# Side-chain changes in a minibinder modelled against a GrpB family protein

Target, a GrpB family protein from an uncultured Campylobacter species: MSNKLLSMSLQELWRLFPIRLVPHDPRWGEYFRQEREILRGLLQDHGEIKIHHIGSTAVRGIWAKPIVDILIECSDIAAAKQRLIEAGYLVMSEKGSRCSLNKGYTEAGFAERVFHVHLRNFGDADEIFFRDFLRANADIAERY

Starting minibinder, 63 residues: MPVKLRDLMGKSRSEIKRILREDIKREGMPEFSDPRIANEFIETIVDIVMILDKNRYVFKFLQ

Modelled complex:
Amino acid sequence: MSNKLLSMSLQELWRLFPIRLVPHDPRWGEYFRQEREILRGLLQDHGEIKIHHIGSTAVRGIWAKPIVDILIECSDIAAAKQRLIEAGYLVMSEKGSRCSLNKGYTEAGFAERVFHVHLRNFGDADEIFFRDFLRANADIAERY
Amino acid sequence: MPVKLRDLMGKSRSEIKRILREDIKREGMPEFSDPRIANEFIETIVDIVMILDKNRYVFKFLQ
Repeated sequence: MSNKLLSMSLQELWRLFPIRLVPHDPRWGEYFRQEREILRGLLQDHGEIKIHHIGSTAVRGIWAKPIVDILIECSDIAAAKQRLIEAGYLVMSEKGSRCSLNKGYTEAGFAERVFHVHLRNFGDADEIFFRDFLRANADIAERY
Repeated sequence: MPVKLRDLMGKSRSEIKRILREDIKREGMPEFSDPRIANEFIETIVDIVMILDKNRYVFKFLQ
């Protein structure tokens, strides 16, 4: 862990981690699909899993931060968490049975591909319904 | 004095957000004139702090 980040001001951190809302980029779907295959390989021995592209990058017609959110429904969240840690994901939060991890936050700033992975029990996936609502209601999505 | 990332280590999410909002106001950073952008950046800094805090036990043990 580098002391360089720890001594940065907010203005210096902004230069490494700028927040830009950008028009929808179809590469986000491609990044999701590629990462989904990696995640399937990592978790192939963990029983049934369901992997979903969620969040703003999963909806055409809205401006988004270029961070690809992935929701994984699985039966053994602790085991899945450990496997993702071994593969280089970093834990951001844990609350109850929910766990969120990321890949792409570096000492040099955001990587080209940045992912948030949310591990959930089956059925704990309201973000899927929100995504589907926005996809079906483009006029509302444009306002979002 | 501008807030440094080090000043946020070990604090709760709500305390971090309070400190960051005060620093943005105090320093007059025009990058944050849009409140939606400011809020998203604050969340990003919170994420970074939480990542560093979550891994501190490993580094502490090695020191």

The site runs from the target's N-terminal region to a group of β-strands. The binder's N-terminal loop lies along target L5 to S9, while its first helix and the loop after it meet target L10, Q11 and W14. Its second helix crosses target L13, W14, F17 and I19 and continues to Y105 and the strand bearing L90 to E94.

All structures and outcomes described here are computed predictions, and none has been checked by experiment. Each candidate is compared with the parent sequence, the best design up to that point, and its mutations are carried forward only where stated.

## The N-terminal loop and the middle of helix 2

The first candidate combines the binder mutations L5Y, L20Y and E31Q, and it scores far below the parent sequence. In the parent, binder L5 sits against target L5, L6 and L13 and makes a backbone hydrogen bond with target M8. Binder L20 touches target L10, and binder E31 touches target W14. The mutant cannot be placed reliably on the target. Two bulky tyrosines may crowd spaces that suit leucine, but the three changes cannot be separated.

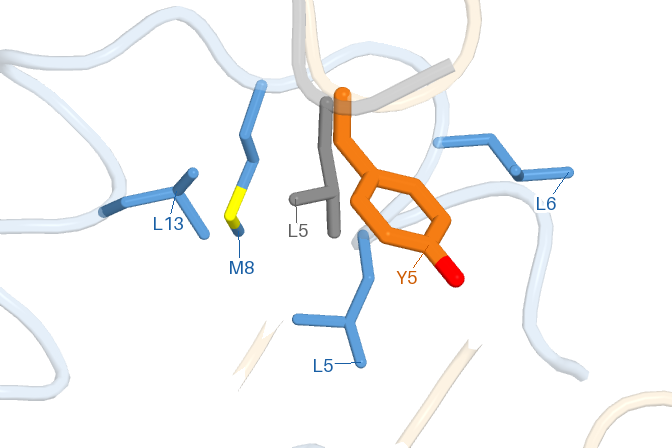
Binder mutation L5Y beside target L5, L6, M8 and L13, with the old side chain in gray, the new one in orange and target residues in blue. These views use one predicted model apiece and draw its polar contacts as dashes; the text counts only contacts that most of the models share.

I45T, in helix 2, is disfavored by the calculation. Threonine still reaches target L13, as isoleucine does, but binder I37 loses target I19, and binder D47 loses both its packing and its hydrogen bond with target Y105. A smaller, more polar residue against a leucine probably supports the helix less well, which would account for losses on either side.

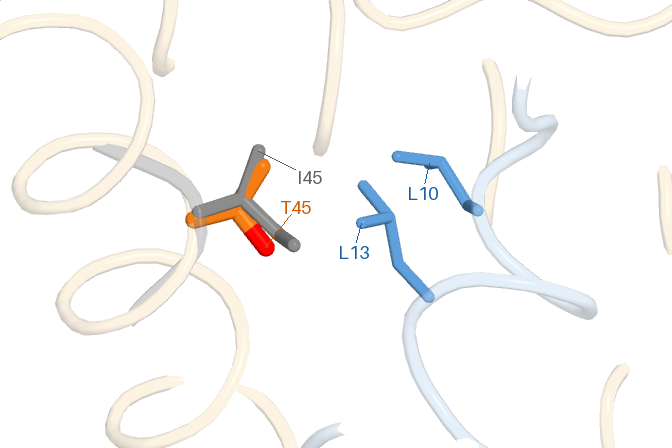
Binder mutation I45T with target L10 and L13.

One turn earlier in the helix, F41W also scores below the parent sequence. Binder F41 contacts a hydrophobic cluster made of target L10, L13, W14 and I19. Tryptophan keeps L13 and W14 and reaches F17, but gives up L10 and I19. Binder I37 and E40 also lose their packing against target I19, and binder M29 leaves target L10. The larger ring appears to fit only by displacing its neighbors.

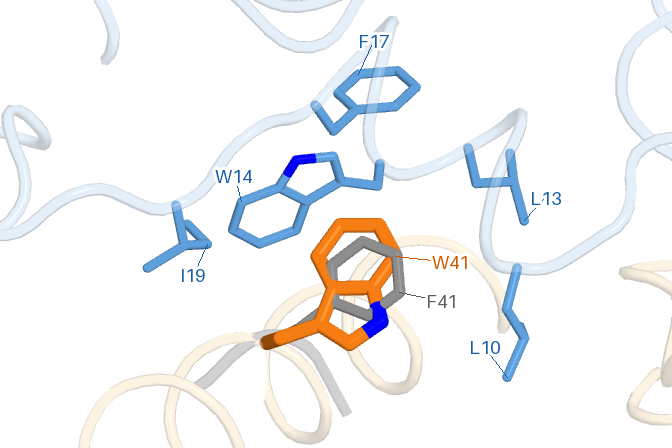
Binder mutation F41W among target L10, L13, W14, F17 and I19.

The calculation disfavors F41V as well. Valine retains only target W14 from the original cluster. The surrounding contacts rearrange: binder I24 and F32 replace L20 and D23 against target L10, binder E31 forms a hydrogen bond with target Q11, and binder I37 loses target W14. Valine is hydrophobic, but it seems too short to span the space that phenylalanine fills.

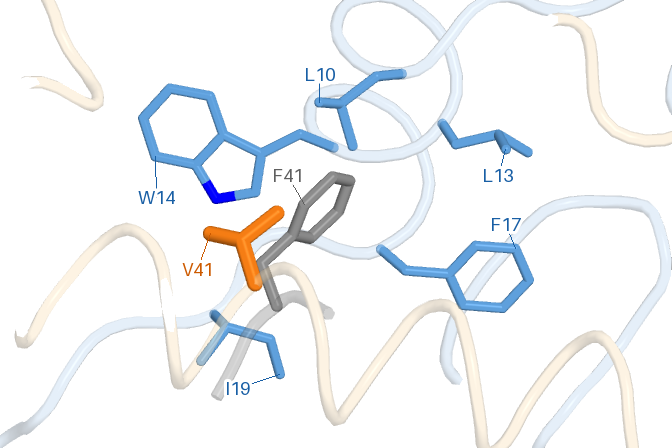
Binder mutation F41V among target L10, L13, W14, F17 and I19.

## The ends of helix 2 and the flanking loops

V58S, toward the C-terminal end of helix 2, scores above the parent sequence and is carried forward. Neither valine nor serine makes a persistent contact with the target, so the interface does not explain the gain. Serine may suit an exposed position near the end of a helix better than a nonpolar, β-branched residue does.

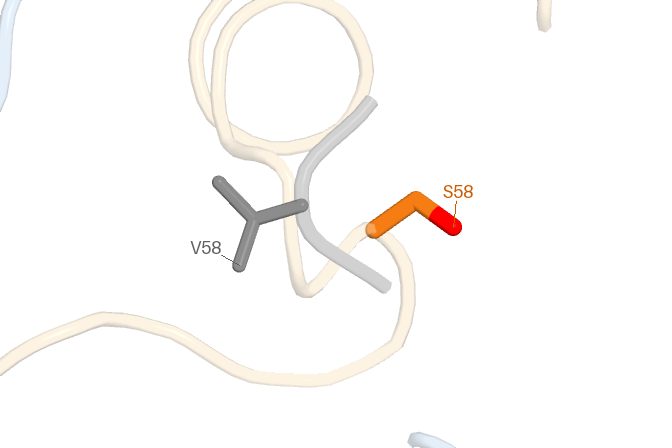
Binder mutation V58S, with the old binder laid onto the new pose and no target residue close enough to be drawn.

The next candidate carries L5M, M29H and L52Q, and it falls below its parent. Methionine at binder position 5 reproduces the leucine's contacts, including the backbone hydrogen bond to target M8. Histidine at 29 hydrogen-bonds to target Q11 but lacks the methionine's contact with target L10, while position 52 only grazes the target before and after. Further along the site, binder D47 loses its hydrogen bond to target Y105, binder I51 loses the same tyrosine, and binder K54 loses target M92. The decline cannot be assigned to any one mutation.

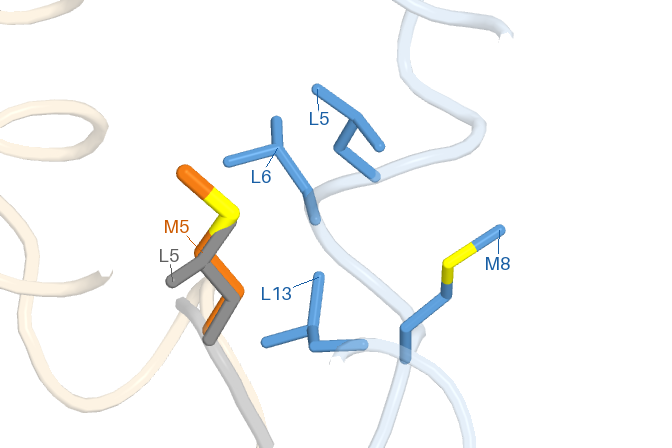
Binder mutation L5M with target L5, L6, M8 and L13.

E40A scores level with the parent sequence. Binder E40 lies against target I19 and forms a salt bridge with target K65. Alanine hardly reaches either, and binder I37 also loses target I19. The salt bridge therefore seems to contribute little, perhaps because water competes effectively for these charged groups.

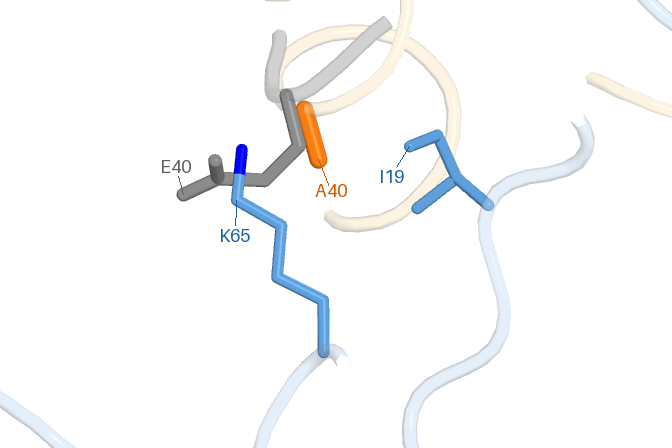
Binder mutation E40A with target I19 and K65.

Together, F41Y, I45T and D47L are strongly disfavored. Tyrosine at 41 keeps target W14 and I19 but loses L10 and L13, and threonine at 45 only brushes those two leucines. Leucine at 47 retains target M92 but cannot make the aspartate's hydrogen bond to target Y105. The N-terminal loop also shifts, with binder V3 now bonding to the backbone of target L10. I45T is already unfavorable alone. Placing a second hydroxyl near the hydrophobic cluster and removing a hydrogen bond plausibly add to the cost, though neither change is isolated.

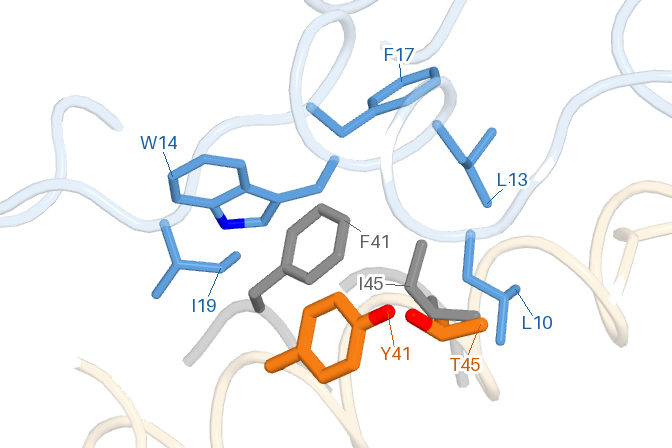
Binder mutations F41Y and I45T with target L10, L13, W14, F17 and I19.

## The surface around target W14 and the chain termini

F32W, in the loop between the helices, is favored by the calculation and joins V58S in the parent sequence. Phenylalanine touches only target W14, whereas tryptophan covers target L10, Q11 and W14. Binder E27 also gains a hydrogen bond with target Q11 involving the backbone, although binder M29 loses target L10 and binder K54 loses target M92. This loop position apparently has room for the larger ring, which can cover more of the target helix.

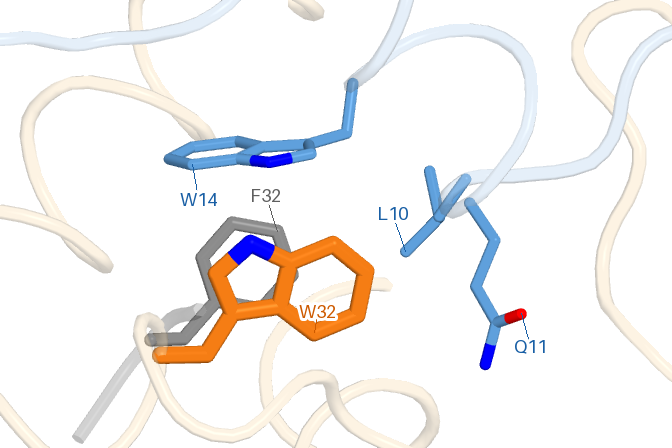
Binder mutation F32W with target L10, Q11 and W14.

L62Q, near the C-terminus, leaves the score essentially unchanged. The leucine rests on target G88 and K103, while glutamine makes only glancing contact with target A87 and G88. Binder K54 picks up target S93. The leucine's packing at this edge of the site seems dispensable.

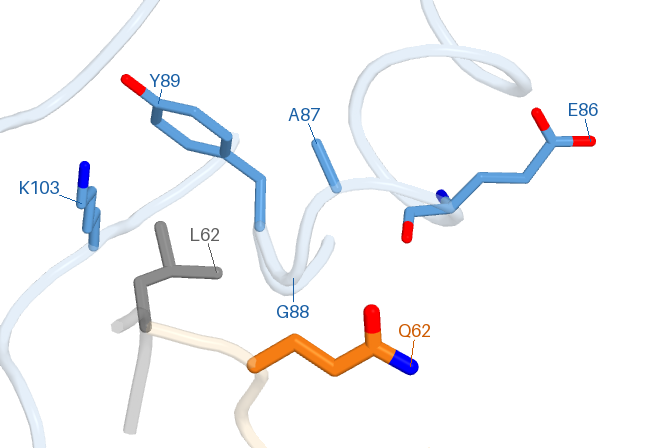
Binder mutation L62Q near target E86, A87, G88, Y89 and K103.

F41M scores below the parent sequence. Methionine keeps target W14 and I19, with a backbone hydrogen bond to W14, but loses target L10 and L13. Binder I45 gains target W14, while binder E31 loses it and binder E27 and M29 both lose target Q11. Like tryptophan, valine and tyrosine, methionine covers only part of the cluster. This suggests that the position depends on the shape of phenylalanine as well as its hydrophobicity.

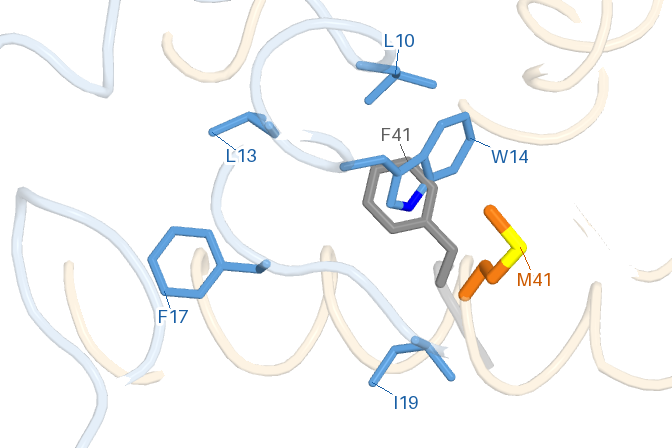
Binder mutation F41M among target L10, L13, W14, F17 and I19.

M29L is neither favored nor disfavored. Leucine preserves the methionine's contact with target Q11 and adds target W14. Elsewhere, binder L52 gains target N3, and binder K54 gains target M92 and S93. These additions bring no advantage, and either nonpolar side chain appears adequate at position 29.

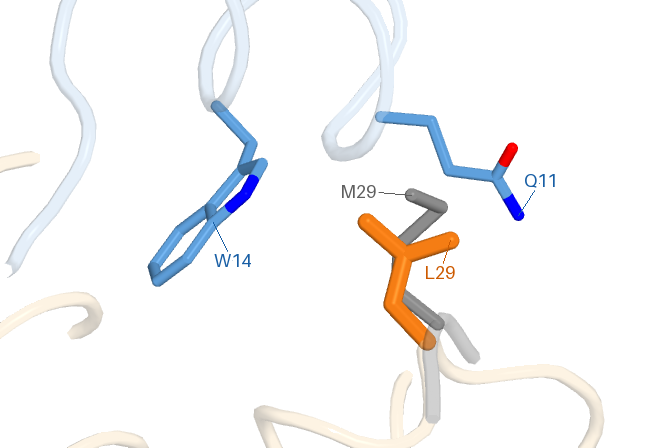
Binder mutation M29L with target Q11 and W14.

L5E is disfavored relative to the parent sequence. Glutamate holds none of the leucine's contacts with target L5, L6 and L13, and the backbone hydrogen bond to target M8 disappears. The loop shifts register, so that binder V3 takes over from R6 in pairing with the backbone of target L6. The likely cause is that a charged group is costly to bury among leucines.

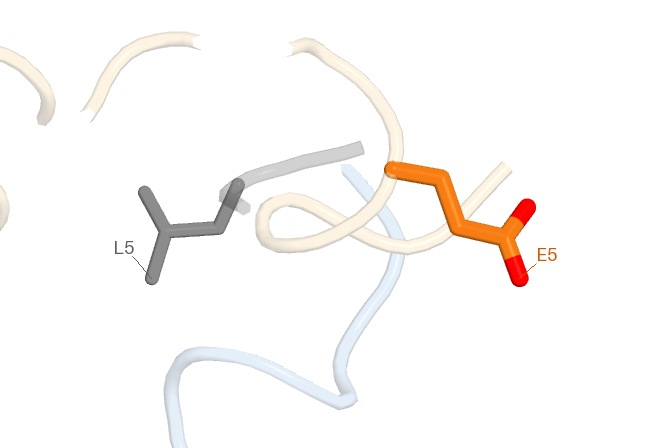
Binder mutation L5E, with the old binder laid onto the new pose and no target residue close enough to be drawn.

## Helix 1 and the contacts with the target strands

The combination of M1S, L20T and E27Q scores above the parent sequence, and all three mutations are carried forward. Binder position 1 has no lasting target contact in either form. Threonine at 20 touches target L10 as leucine does, and glutamine at 27 loses the hydrogen bond to target Q11. At the far end of the site, binder N55 gains a hydrogen bond to the backbone of target V91, while binder L62 leaves target K103. The local contacts do not account for the improvement, and no single mutation can be credited.

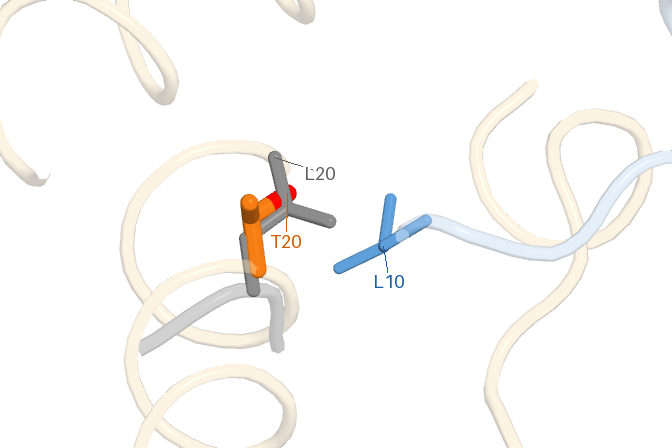
Binder mutation L20T with target L10.

F59G, F61L and L62Q together score about the same as their parent. Position 59 stays largely clear of the target. Leucine at 61 reaches target L5, Y105, T106 and E107, with a backbone hydrogen bond to E107, whereas phenylalanine only skims target I85 and L90. Glutamine at 62 touches target K103 and hydrogen-bonds to the backbone of target G104 and Y105, replacing marginal leucine contacts. A tail that is probably mobile may gain little from such additions.

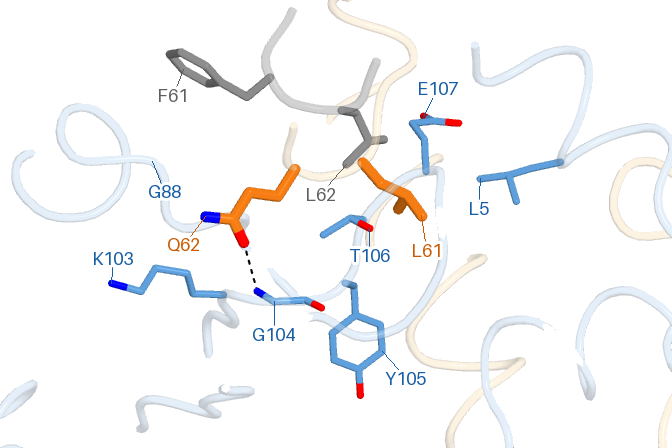
Binder mutations F61L and L62Q, with the old binder laid onto the new pose, near target L5, G88 and K103 through E107.

A candidate with V3L, F41V and I51W scores far below the parent sequence. Leucine at 3 settles on target L10, which valine barely reaches, but valine at 41 keeps only target I19. Tryptophan at 51 retains target L90 and Y105, loses M92, and adds target L5 and T106. Binder W32 also loses target L10 and Q11. F41V is unfavorable alone in an earlier parent and probably contributes here, while the effects of the other two mutations remain unresolved.

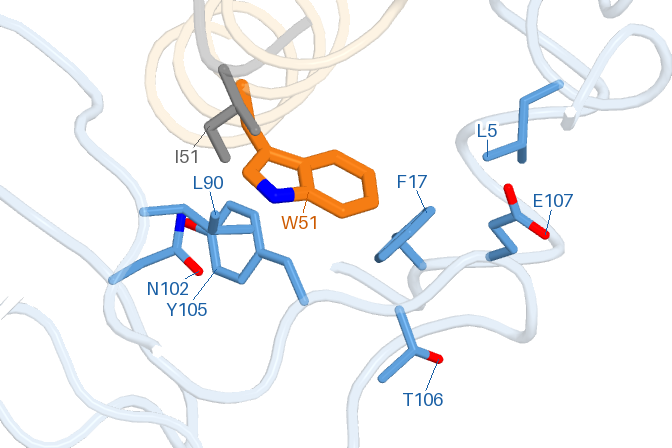
Binder mutation I51W among target L5, F17, L90, N102, Y105, T106 and E107.

K54A, F59G and L62Q in combination make no appreciable difference. Binder K54 lies along target V91, M92 and S93 and forms a salt bridge with target E94, whereas alanine keeps only V91. Positions 59 and 62 make at most faint contacts before and after. As with E40A, a salt bridge is removed without evident cost, although compensation by the tail mutations cannot be excluded.

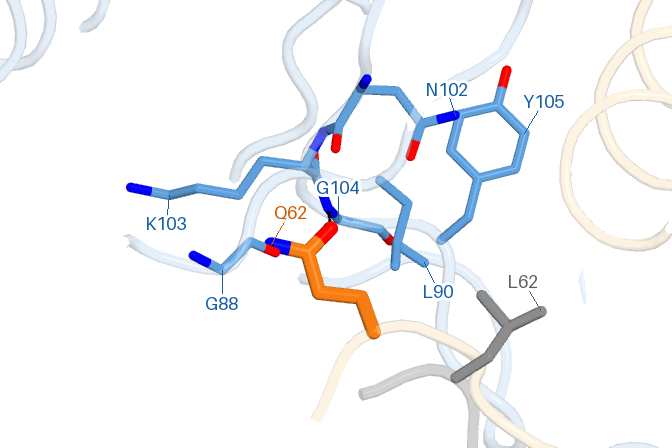
Binder mutation L62Q, with the old binder laid onto the new pose, near target G88, L90 and N102 through Y105.

L62Q alone, now in the current parent sequence, again scores on a par with it. Glutamine rests on target L90 and hydrogen-bonds to target N102, where leucine merely grazes target N3 and E107. Its partners differ in every candidate that contains it, which suggests that the tail has no single preferred position.

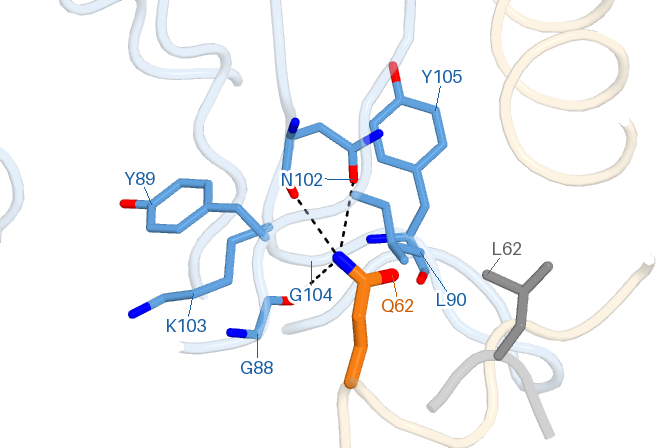
Binder mutation L62Q near target G88, Y89, L90 and N102 through Y105.

L5W is strongly disfavored by the calculation. The parent's leucine fits among target L5, L6 and L13, but with tryptophan no dependable arrangement of the complex emerges. The ring is probably too large to fit there while the backbone pairs with target M8, a reading consistent with the candidate containing L5Y.

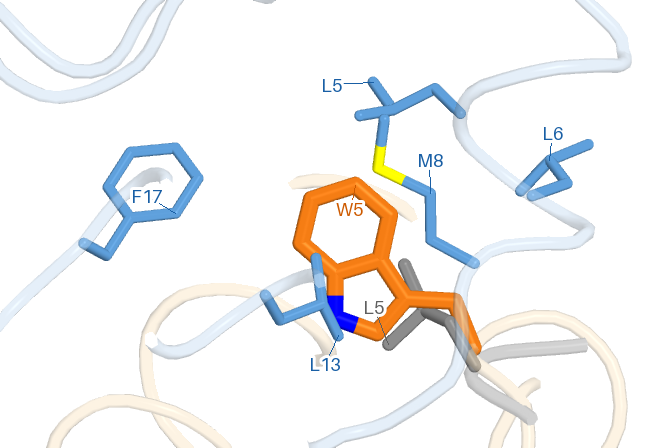
Binder mutation L5W with target L5, L6, M8, L13 and F17.

## The assembled interface

The best design carries M1S, L20T, E27Q, F32W and V58S. It scores far above the starting minibinder, and its interface is predicted with confidence.

Final sequence: SPVKLRDLMGKSRSEIKRITREDIKRQGMPEWSDPRIANEFIETIVDIVMILDKNRYSFKFLQ

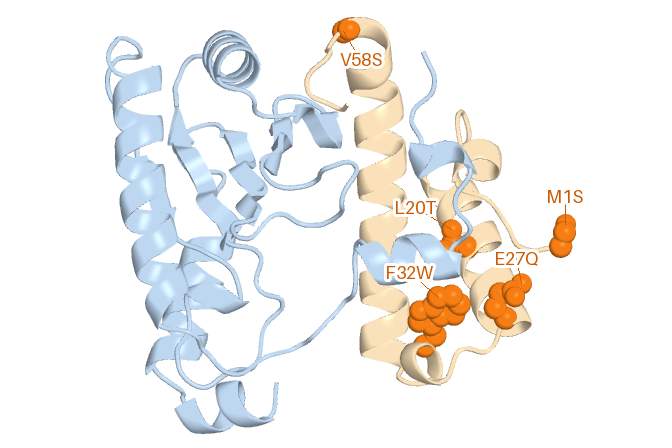
The whole final complex, with the target in pale blue, the binder in pale orange and the side chains that differ from the start as orange spheres.

The predictions favor a binder that closely fits the target's N-terminal hydrophobic surface. Phenylalanine is preferred at binder position 41, where it spans target L10, L13, W14 and I19, and isoleucine is preferred to threonine at 45. Leucine suits position 5, in a loop whose backbone pairs with target L6 and M8. Tryptophan at 32 extends coverage across target L10, Q11 and W14. Binder D47, I48 and I51 continue the interface to target Y105 and its neighbors, although their individual contributions are not established.

The salt bridges from binder positions 40 and 54 and the contacts of the C-terminal tail appear to matter little, while serine is favored over valine at 58, away from the target. The calculations argue against a negative charge or a bulky aromatic ring at position 5, a small polar residue at 45, and larger, smaller or more flexible replacements for the phenylalanine at 41.